# Designing a minibinder against a Pantoea transcriptional regulator

Target, a Pantoea transcriptional regulator (possibly one domain of it): MYRVTENHERIIDALAGYTQVANPDEISSGKRRYHLTKDNVRRVMFILDGDFLLKLKGENKVLNILSAPFVVGVTPALDEPPVYLERVDYGKVSFIDYDVFWRLVFEKDLFNDAMSILSGQYSDLMNYIQLPKSNSYDEVISLI

Starting binder, 78 residues: RLTSEEMREDLEEIAEKFAKFVGEDPDDFSDFVDIGVEAYEEGLDKKEMLKKFKDFDPELSSDQEMLVGILIAYINSV

Co-folded model of the target and the binder:
């Protein structure tokens, strides 16, 4: 499946003014792990530079390697997906509130870009997870 | 704060854009727009909204679940 790299870049560029770059304590103190929820706020993450591992919580299992430019966590699920990012070496991320992300995508006419990203992430997840019993969207999406 | 009619207009547009992307008829999602407007009028939080959608149809398709997730995010953002 084509990665739709241009869709990621367009969204990052369009929403850059609404993001918060990871604070110095998250980067400058050697922090390597970034979660989709912080302080009970679900967020979408923009990988601005570098490579990150997408890892399953509670296990030392790499699900994917994600390289800038990349938008992480767009999946429309209420519960936090059981994954996090781990920085491989140098990397830079920014964050935006999940609900605000979808509002801005609608307001800025970026819906097709966001859906293309979501479709690509779904295909990648199915390739890595091999879910044998249920096609429940919640079960599949919780791994992204 | 959006009126109920303003919210309905926005949710209908979201459902229409979603339907065009996935290649389905927007009318197939009209019940979910109705549920979303009702959830907004009732002032439900995100978990309450999800329950309301699942009570309406506990066996949502993958496309329906994606749309519901987007509708809930939008409603909660305004």
């Amino acid at each position: 499946m084509y990665r739709v790299t241009e869709n990621h870049e367009r969204i990052i560029d369009a929403l850059a003014g609404y993001t918060q770059v990871a604070n110095p304590d998250e980067i400058s103190s050697g922090k390597r792990r970034y979660h989709l929820t912080k302080d009970n706020v679900r967020r979408v993450m923009f990988i601005l530079d570098g490579d990150f591992l997408l890892k399953l919580k509670g296990e030392n299992k790499v699900l994917n390697i994600l390289s800038a430019p990349f938008v992480v966590g767009v999946t429309p699920a209420l519960d936090e997906p059981p994954v996090y990012l781990e920085r491989v070496d140098y990397g830079k991320v920014s964050f935006i509130d999940y609900d605000v992300f979808w509002r801005l995508v609608f307001e800025k006419d970026l819906f097709n870009d966001a859906m293309s990203i979501l479709s690509g992430q779904y295909s990648d997840l199915m390739n890595y997870i091999q879910l044998p019993k249920s096609n429940s969207y919640d079960e599949v999406i919780s791994l992204i | 704060r959006l009126t109920s009619e303003e919210m309905r207009e926005d949710l209908e547009e979201i459902a229409e854009k979603f339907a065009k992307f996935v290649g389905e008829d927007p009318d197939d999602f009209s019940d979910f727009v109705d549920i979303g407007v009702e959830a907004y009028e009732e002032g439900l939080d995100k978990k309450e909204m999800l329950k309301k959608f699942k009570d309406f149809d506990p066996e949502l398709s993958s496309d329906q679940e994606m749309l519901v997730g987007i509708l809930i995010a939008y409603i909660n953002s305004v």

The site on the target comprised a loop, Pro76 to Leu78, and a helical surface including Tyr98, Asp99, Trp102, Arg103, Phe106, Phe111 and Met115. The binder faced it mainly with helices 1 and 4. All structures and outcomes here came from computation, not from experiment. Every change was made in the binder, starting from the current lead, the best design up to that point.

## 1. Lys17 to Leu

Lys17, in helix 1, formed a salt bridge with target Asp109 and lay against Phe111. This mutant was predicted to bind better, and it became the current lead. Leucine gave up the salt bridge but reached both target Phe106 and Phe111. Covering these rings with a nonpolar side chain was probably worth more than the ion pair.

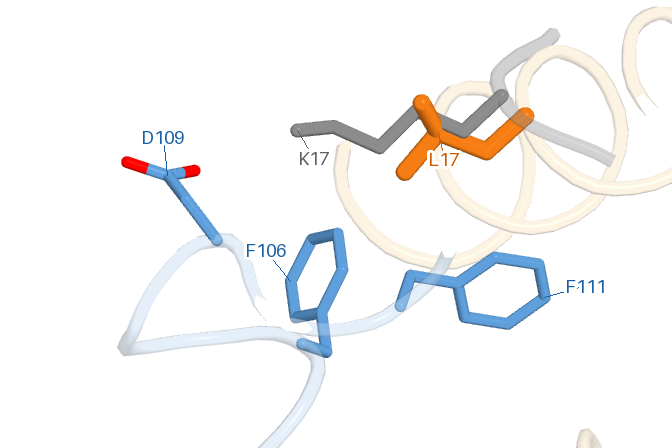
Lys17 to Leu beside target Phe106, Asp109 and Phe111, with the old side chain gray, the new one orange and target residues blue. Dashes in these pictures mark polar contacts in a single prediction; the text counts only contacts that most of the models share.

## 2. Lys46 to Arg, Asn76 to Ala

Both residues held target Asp99: Lys46 in helix 3 by a salt bridge, Asn76 in helix 4 by a hydrogen bond. Modelled binding was weaker than the current lead's. Arginine kept the salt bridge but packed less closely, while alanine touched Asp99 without hydrogen bonding. Either loss could have been responsible.

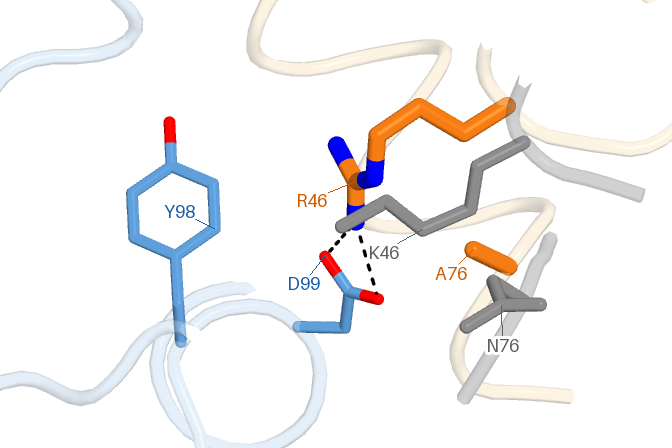
Lys46 to Arg and Asn76 to Ala, with target Tyr98 and Asp99.

## 3. Ile70 to Thr

Ile70, in helix 4, nestled among target Pro76, Trp102 and Phe111. With threonine introduced, the predicted verdict was severe impairment. The mutant could not be placed reliably on the target. Threonine is smaller and polar, so it probably underfilled this hydrophobic spot and buried an unpartnered hydroxyl.

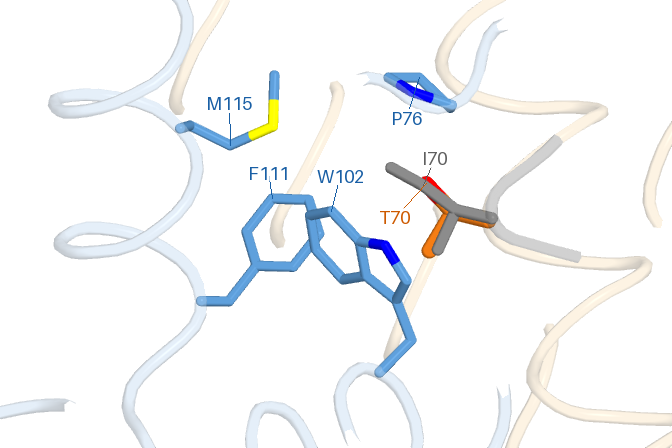
Ile70 to Thr, with target Pro76, Trp102, Phe111 and Met115.

## 4. Glu13 to Phe, Tyr74 to Phe

Glu13 in helix 1 rested on target Phe106, and Tyr74 in helix 4 on Arg103 and Phe106. Computed binding suffered badly. Phe13 made no lasting contact and Phe74 kept only Arg103. Binder Asp10 also left Phe106, although Ile70 gained it. The packing around that ring seemed disturbed, but neither change could be singled out.

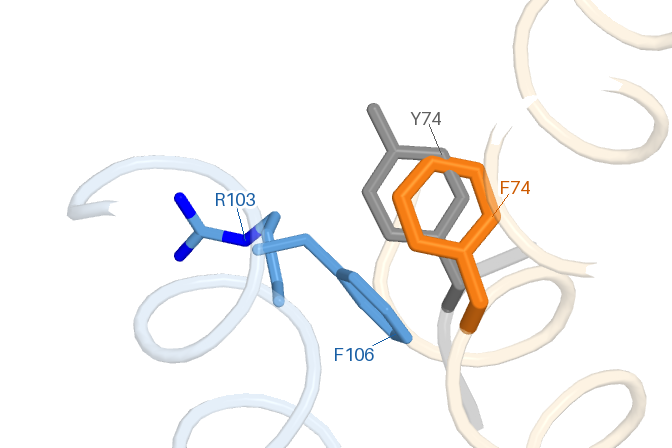
Tyr74 to Phe, with target Arg103 and Phe106.

## 5. Phe18 to Lys

Phe18, in helix 1, lay against target Phe111 and Met115. The mutant was predicted to bind far worse. Lysine still reached both, but binder Ile70 lost touch with target Pro76. A flexible, charged chain was probably a poor substitute for a ring on this nonpolar patch.

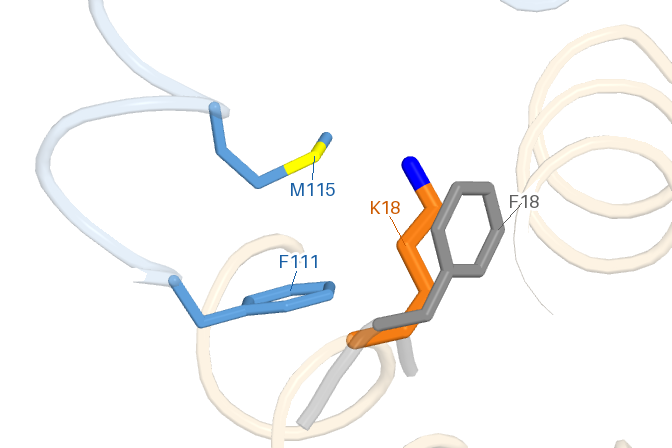
Phe18 to Lys, with target Phe111 and Met115.

## 6. Lys54 to Met, Ser77 to Val

Lys54 in helix 3 grazed target Leu78, while Ser77 in helix 4 sat against Asp99 and Arg103. Expected binding fell far below the current lead's, and no dependable bound structure emerged. Branched valine may have crowded the two charged target residues, though the methionine could also have contributed.

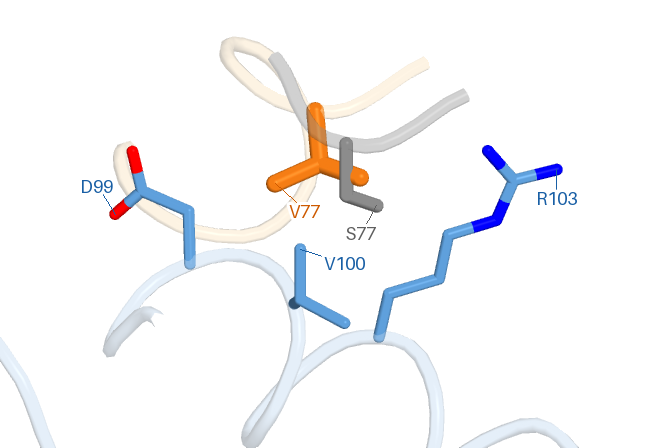
Ser77 to Val, with target Asp99, Val100 and Arg103.

## 7. Ile14 to Phe

Ile14, in helix 1, touched target Phe106. Introducing phenylalanine impaired predicted binding. The ring added a contact with target Phe111, but binder Val68 lost target Leu78, and binder Val78 lost Arg103. The extra bulk may have shifted the binder, trading a local gain for losses elsewhere.

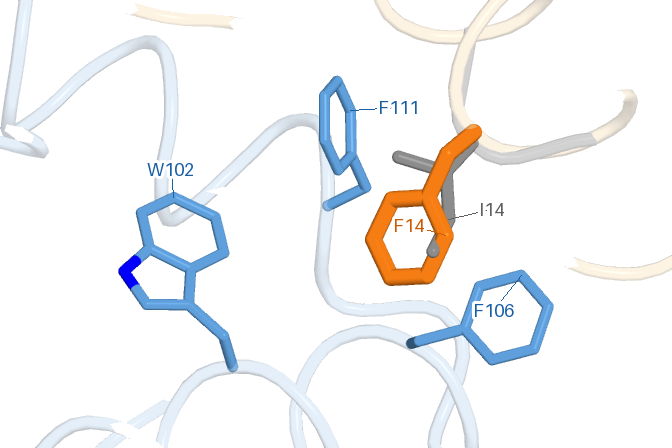
Ile14 to Phe, with target Trp102, Phe106 and Phe111.

## 8. Leu60 to Tyr, Tyr74 to Phe

Leu60, in a loop, only brushed target Leu78; Tyr74 lay on Arg103 and Phe106. Computed binding was essentially unaffected, and the current lead stayed. Tyr60 remained peripheral, and this time Phe74 kept both partners. The tyrosine hydroxyl therefore looked dispensable, casting suspicion on Glu13 to Phe in mutant 4.

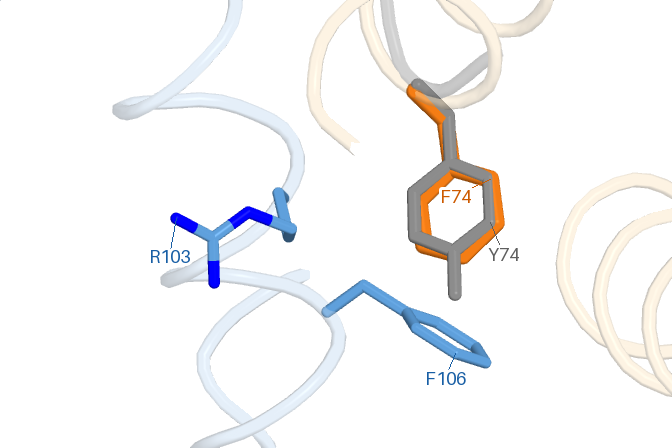
Tyr74 to Phe, with target Arg103 and Phe106.

## 9. Asp10 to Glu, Phe21 to Lys

In helix 1, Asp10 touched target Phe106, and Phe21 covered Met115, Ser116 and Ser119. This mutant was predicted to bind worse. Glu10 kept its contact. Lys21 still met Met115 and hydrogen bonded to Ser116, but lost Ser119. Removing the ring's broad surface was a plausible cause, although that change was not tested alone.

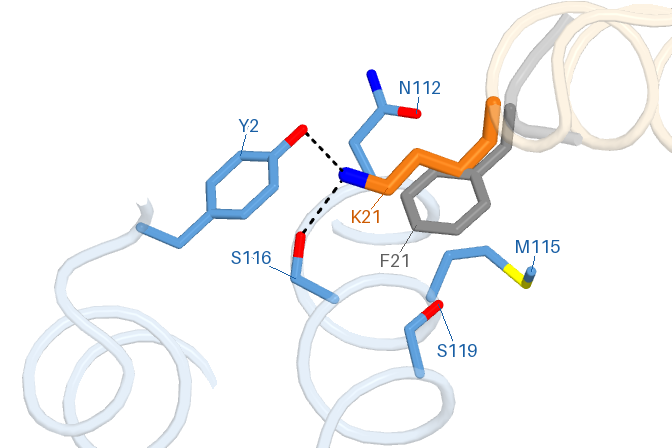
Phe21 to Lys, with target Asn112, Met115, Ser116 and Ser119.

## 10. Lys46 to Glu, Tyr74 to Gln

Lys46 paired with target Asp99, and Tyr74 leaned on Arg103 and Phe106. Modelled binding was much weaker than the current lead's, with no trustworthy placement on the target. Glutamate would be expected to repel Asp99, and glutamine offered no ring to pack with; either could have been enough.

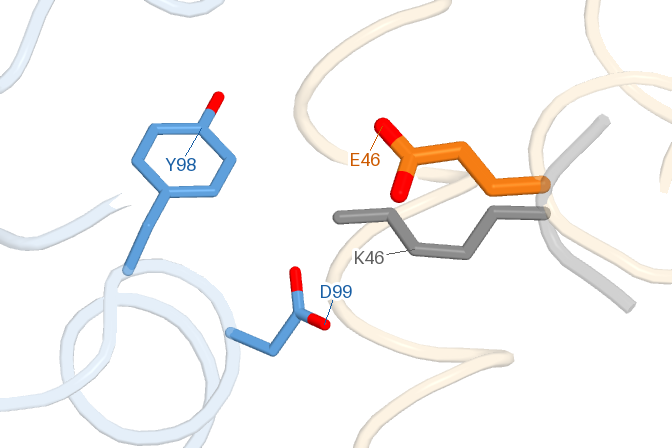
Lys46 to Glu, with target Tyr98 and Asp99.

## 11. Ser77 to Trp

Ser77, at the end of helix 4, abutted target Asp99 and Arg103. With tryptophan there, the prediction was a large impairment. No convincing complex was obtained, probably because the large ring system could not fit where serine had.

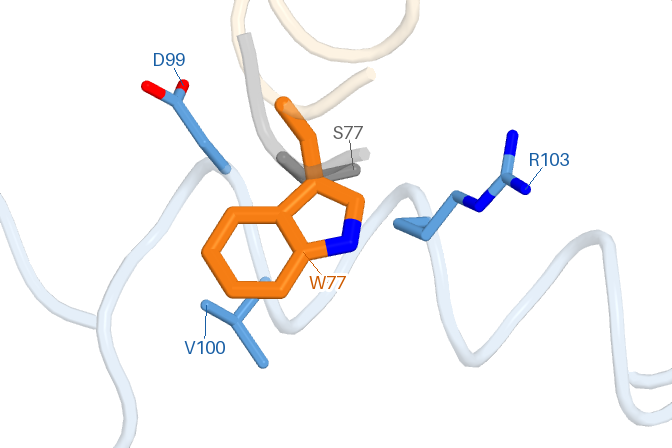
Ser77 to Trp, with target Asp99, Val100 and Arg103.

## 12. Ser62 to Lys, Gly69 to Ser

In helix 4, Ser62 had no consistent target contact, and Gly69 barely reached target Pro76, Leu78 and Tyr98. Predicted binding improved, and this mutant became the current lead. Ser69 settled against target Pro76 and Ala77, hydrogen bonding to the Ala77 backbone and to Tyr98. Lys62 just grazed target Asp138. Filling the gap left by glycine seemed the likelier source of the gain, but the changes were not separated.

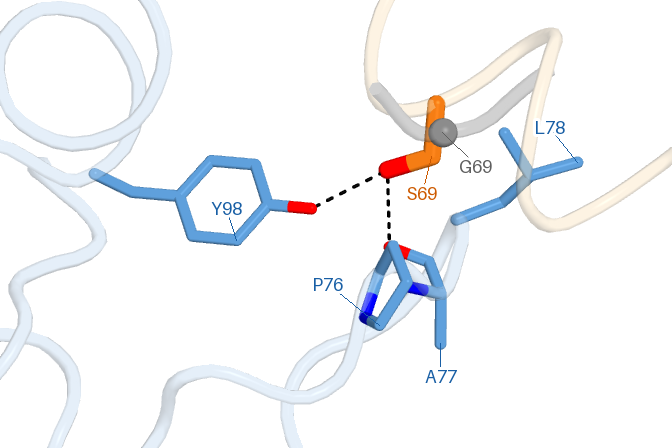
Gly69 to Ser, with target Pro76, Ala77, Leu78 and Tyr98.

## 13. Leu17 to Ala, Met66 to Ala

Leu17 spanned target Phe106 and Phe111, while Met66 in helix 4 lay on target Pro76. The mutant was predicted to bind much worse. Ala17 kept only Phe111, and Ala66 still touched Pro76. Both changes removed nonpolar bulk, which probably left the interface loosely filled.

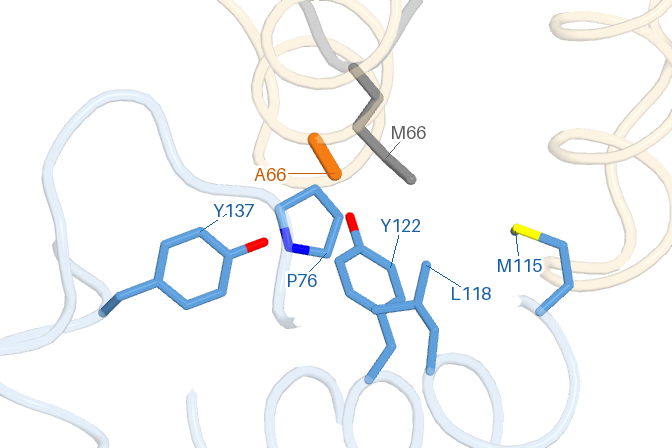
Met66 to Ala, with target Pro76, Met115 and Leu118.

## 14. Glu65 to Asp, Ala73 to Leu

In helix 4, Glu65 touched target Leu78, and Ala73 sat against Tyr98 and Asp99. Computed binding was far weaker than the current lead's. The shorter Asp65 lost its contact. Leu73 reached target Pro76, Tyr98 and Trp102, but binder Asp10, Glu13 and Leu17 all came off Phe106. The leucine may have wedged the surfaces apart, though the aspartate could have shared the blame.

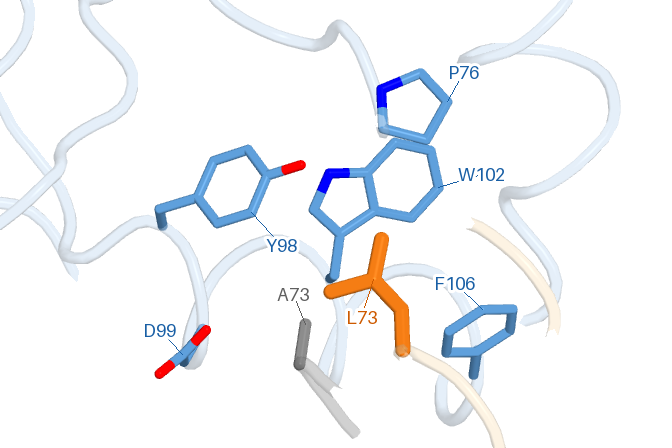
Ala73 to Leu, with target Pro76, Tyr98, Asp99, Trp102 and Phe106.

## 15. Ser77 to Ala

Ser77 contacted target Asp99 and Arg103, hydrogen bonding to the latter. Introducing alanine left predicted binding about the same, and the change was not kept. Ala77 retained both neighbors, with a backbone hydrogen bond to Arg103. Given the valine and tryptophan mutants, small size appeared to matter more than the hydroxyl.

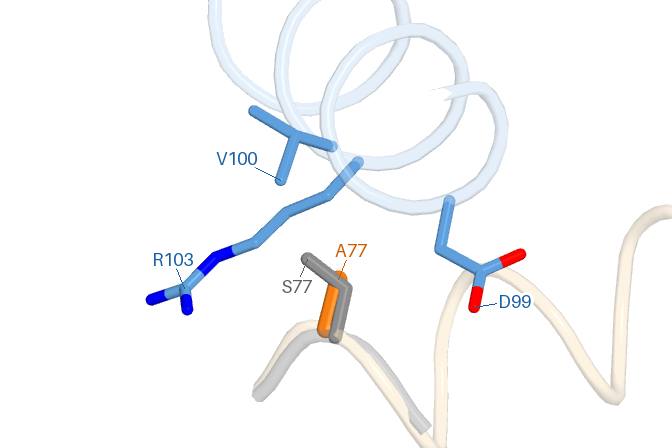
Ser77 to Ala, with target Asp99, Val100 and Arg103.

## 16. Asp10 to Tyr, Ala73 to Lys

Asp10 bordered target Phe106, and Ala73 faced Tyr98 and Asp99. Expected binding suffered heavily, and the mutant's position on the target was uncertain. Lysine could in principle pair with Asp99, but like leucine it was probably too large for position 73. The tyrosine's part remained unknown.

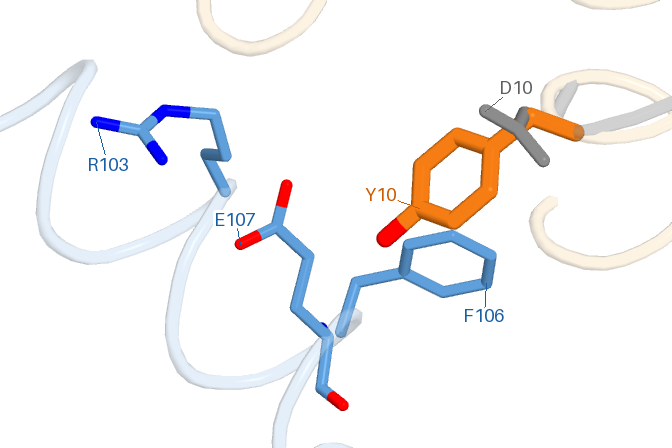
Asp10 to Tyr, overlaid on the earlier design's pose, with target Arg103, Phe106 and Glu107.

## 17. Phe21 to Trp, Ser69 to Val

Phe21 covered target Met115 and Ser116; Ser69 touched target Pro76 and hydrogen bonded to Ala77 and Tyr98. This mutant was predicted to bind about as well as the current lead, which stayed. Trp21 kept the same partners. Val69 lost the hydrogen bonds but fitted against target Pro76, Ala77, Leu78 and Tyr98, while binder Glu65 gained a hydrogen bond to the Leu78 backbone. These contacts may have made up for serine's.

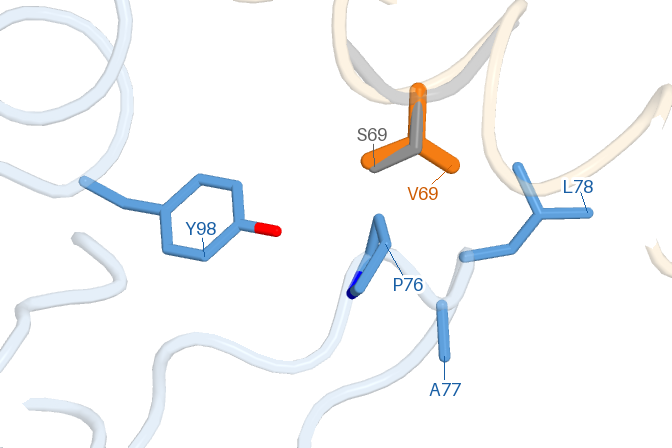
Ser69 to Val, with target Pro76, Ala77, Leu78 and Tyr98.

## The best design

Mutant 12 finished best, carrying Lys17 to Leu, Ser62 to Lys and Gly69 to Ser. Its interface was modelled with confidence, and it was predicted to bind better than the starting binder.

Final sequence: RLTSEEMREDLEEIAELFAKFVGEDPDDFSDFVDIGVEAYEEGLDKKEMLKKFKDFDPELSKDQEMLVSILIAYINSV

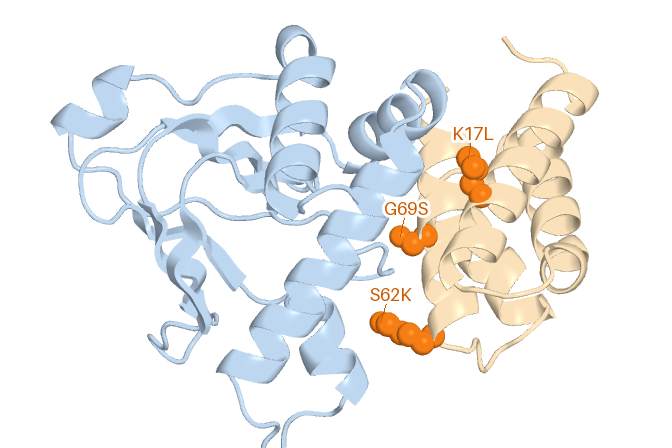
The final complex, with the target pale blue, the binder pale orange and side chains that differ from the start as orange spheres.

## What this target wants

The predictions favored nonpolar cover for target Pro76, Trp102, Phe106, Phe111 and Met115. Single changes supported binder Ile14, Leu17, Phe18 and Ile70, and paired changes suggested keeping Met66 and aromatic rings at 21 and 74. Also from paired changes, target Asp99 appeared best served by binder Lys46 and Asn76, and the target loop by a compact side chain such as serine or valine at binder position 69.

The predictions disfavored polar or charged replacements at binder positions 18 and 70, and an aromatic ring at 14. They also favored keeping helix 4 small where it approached the target closely: serine or alanine at 77, and probably alanine at 73.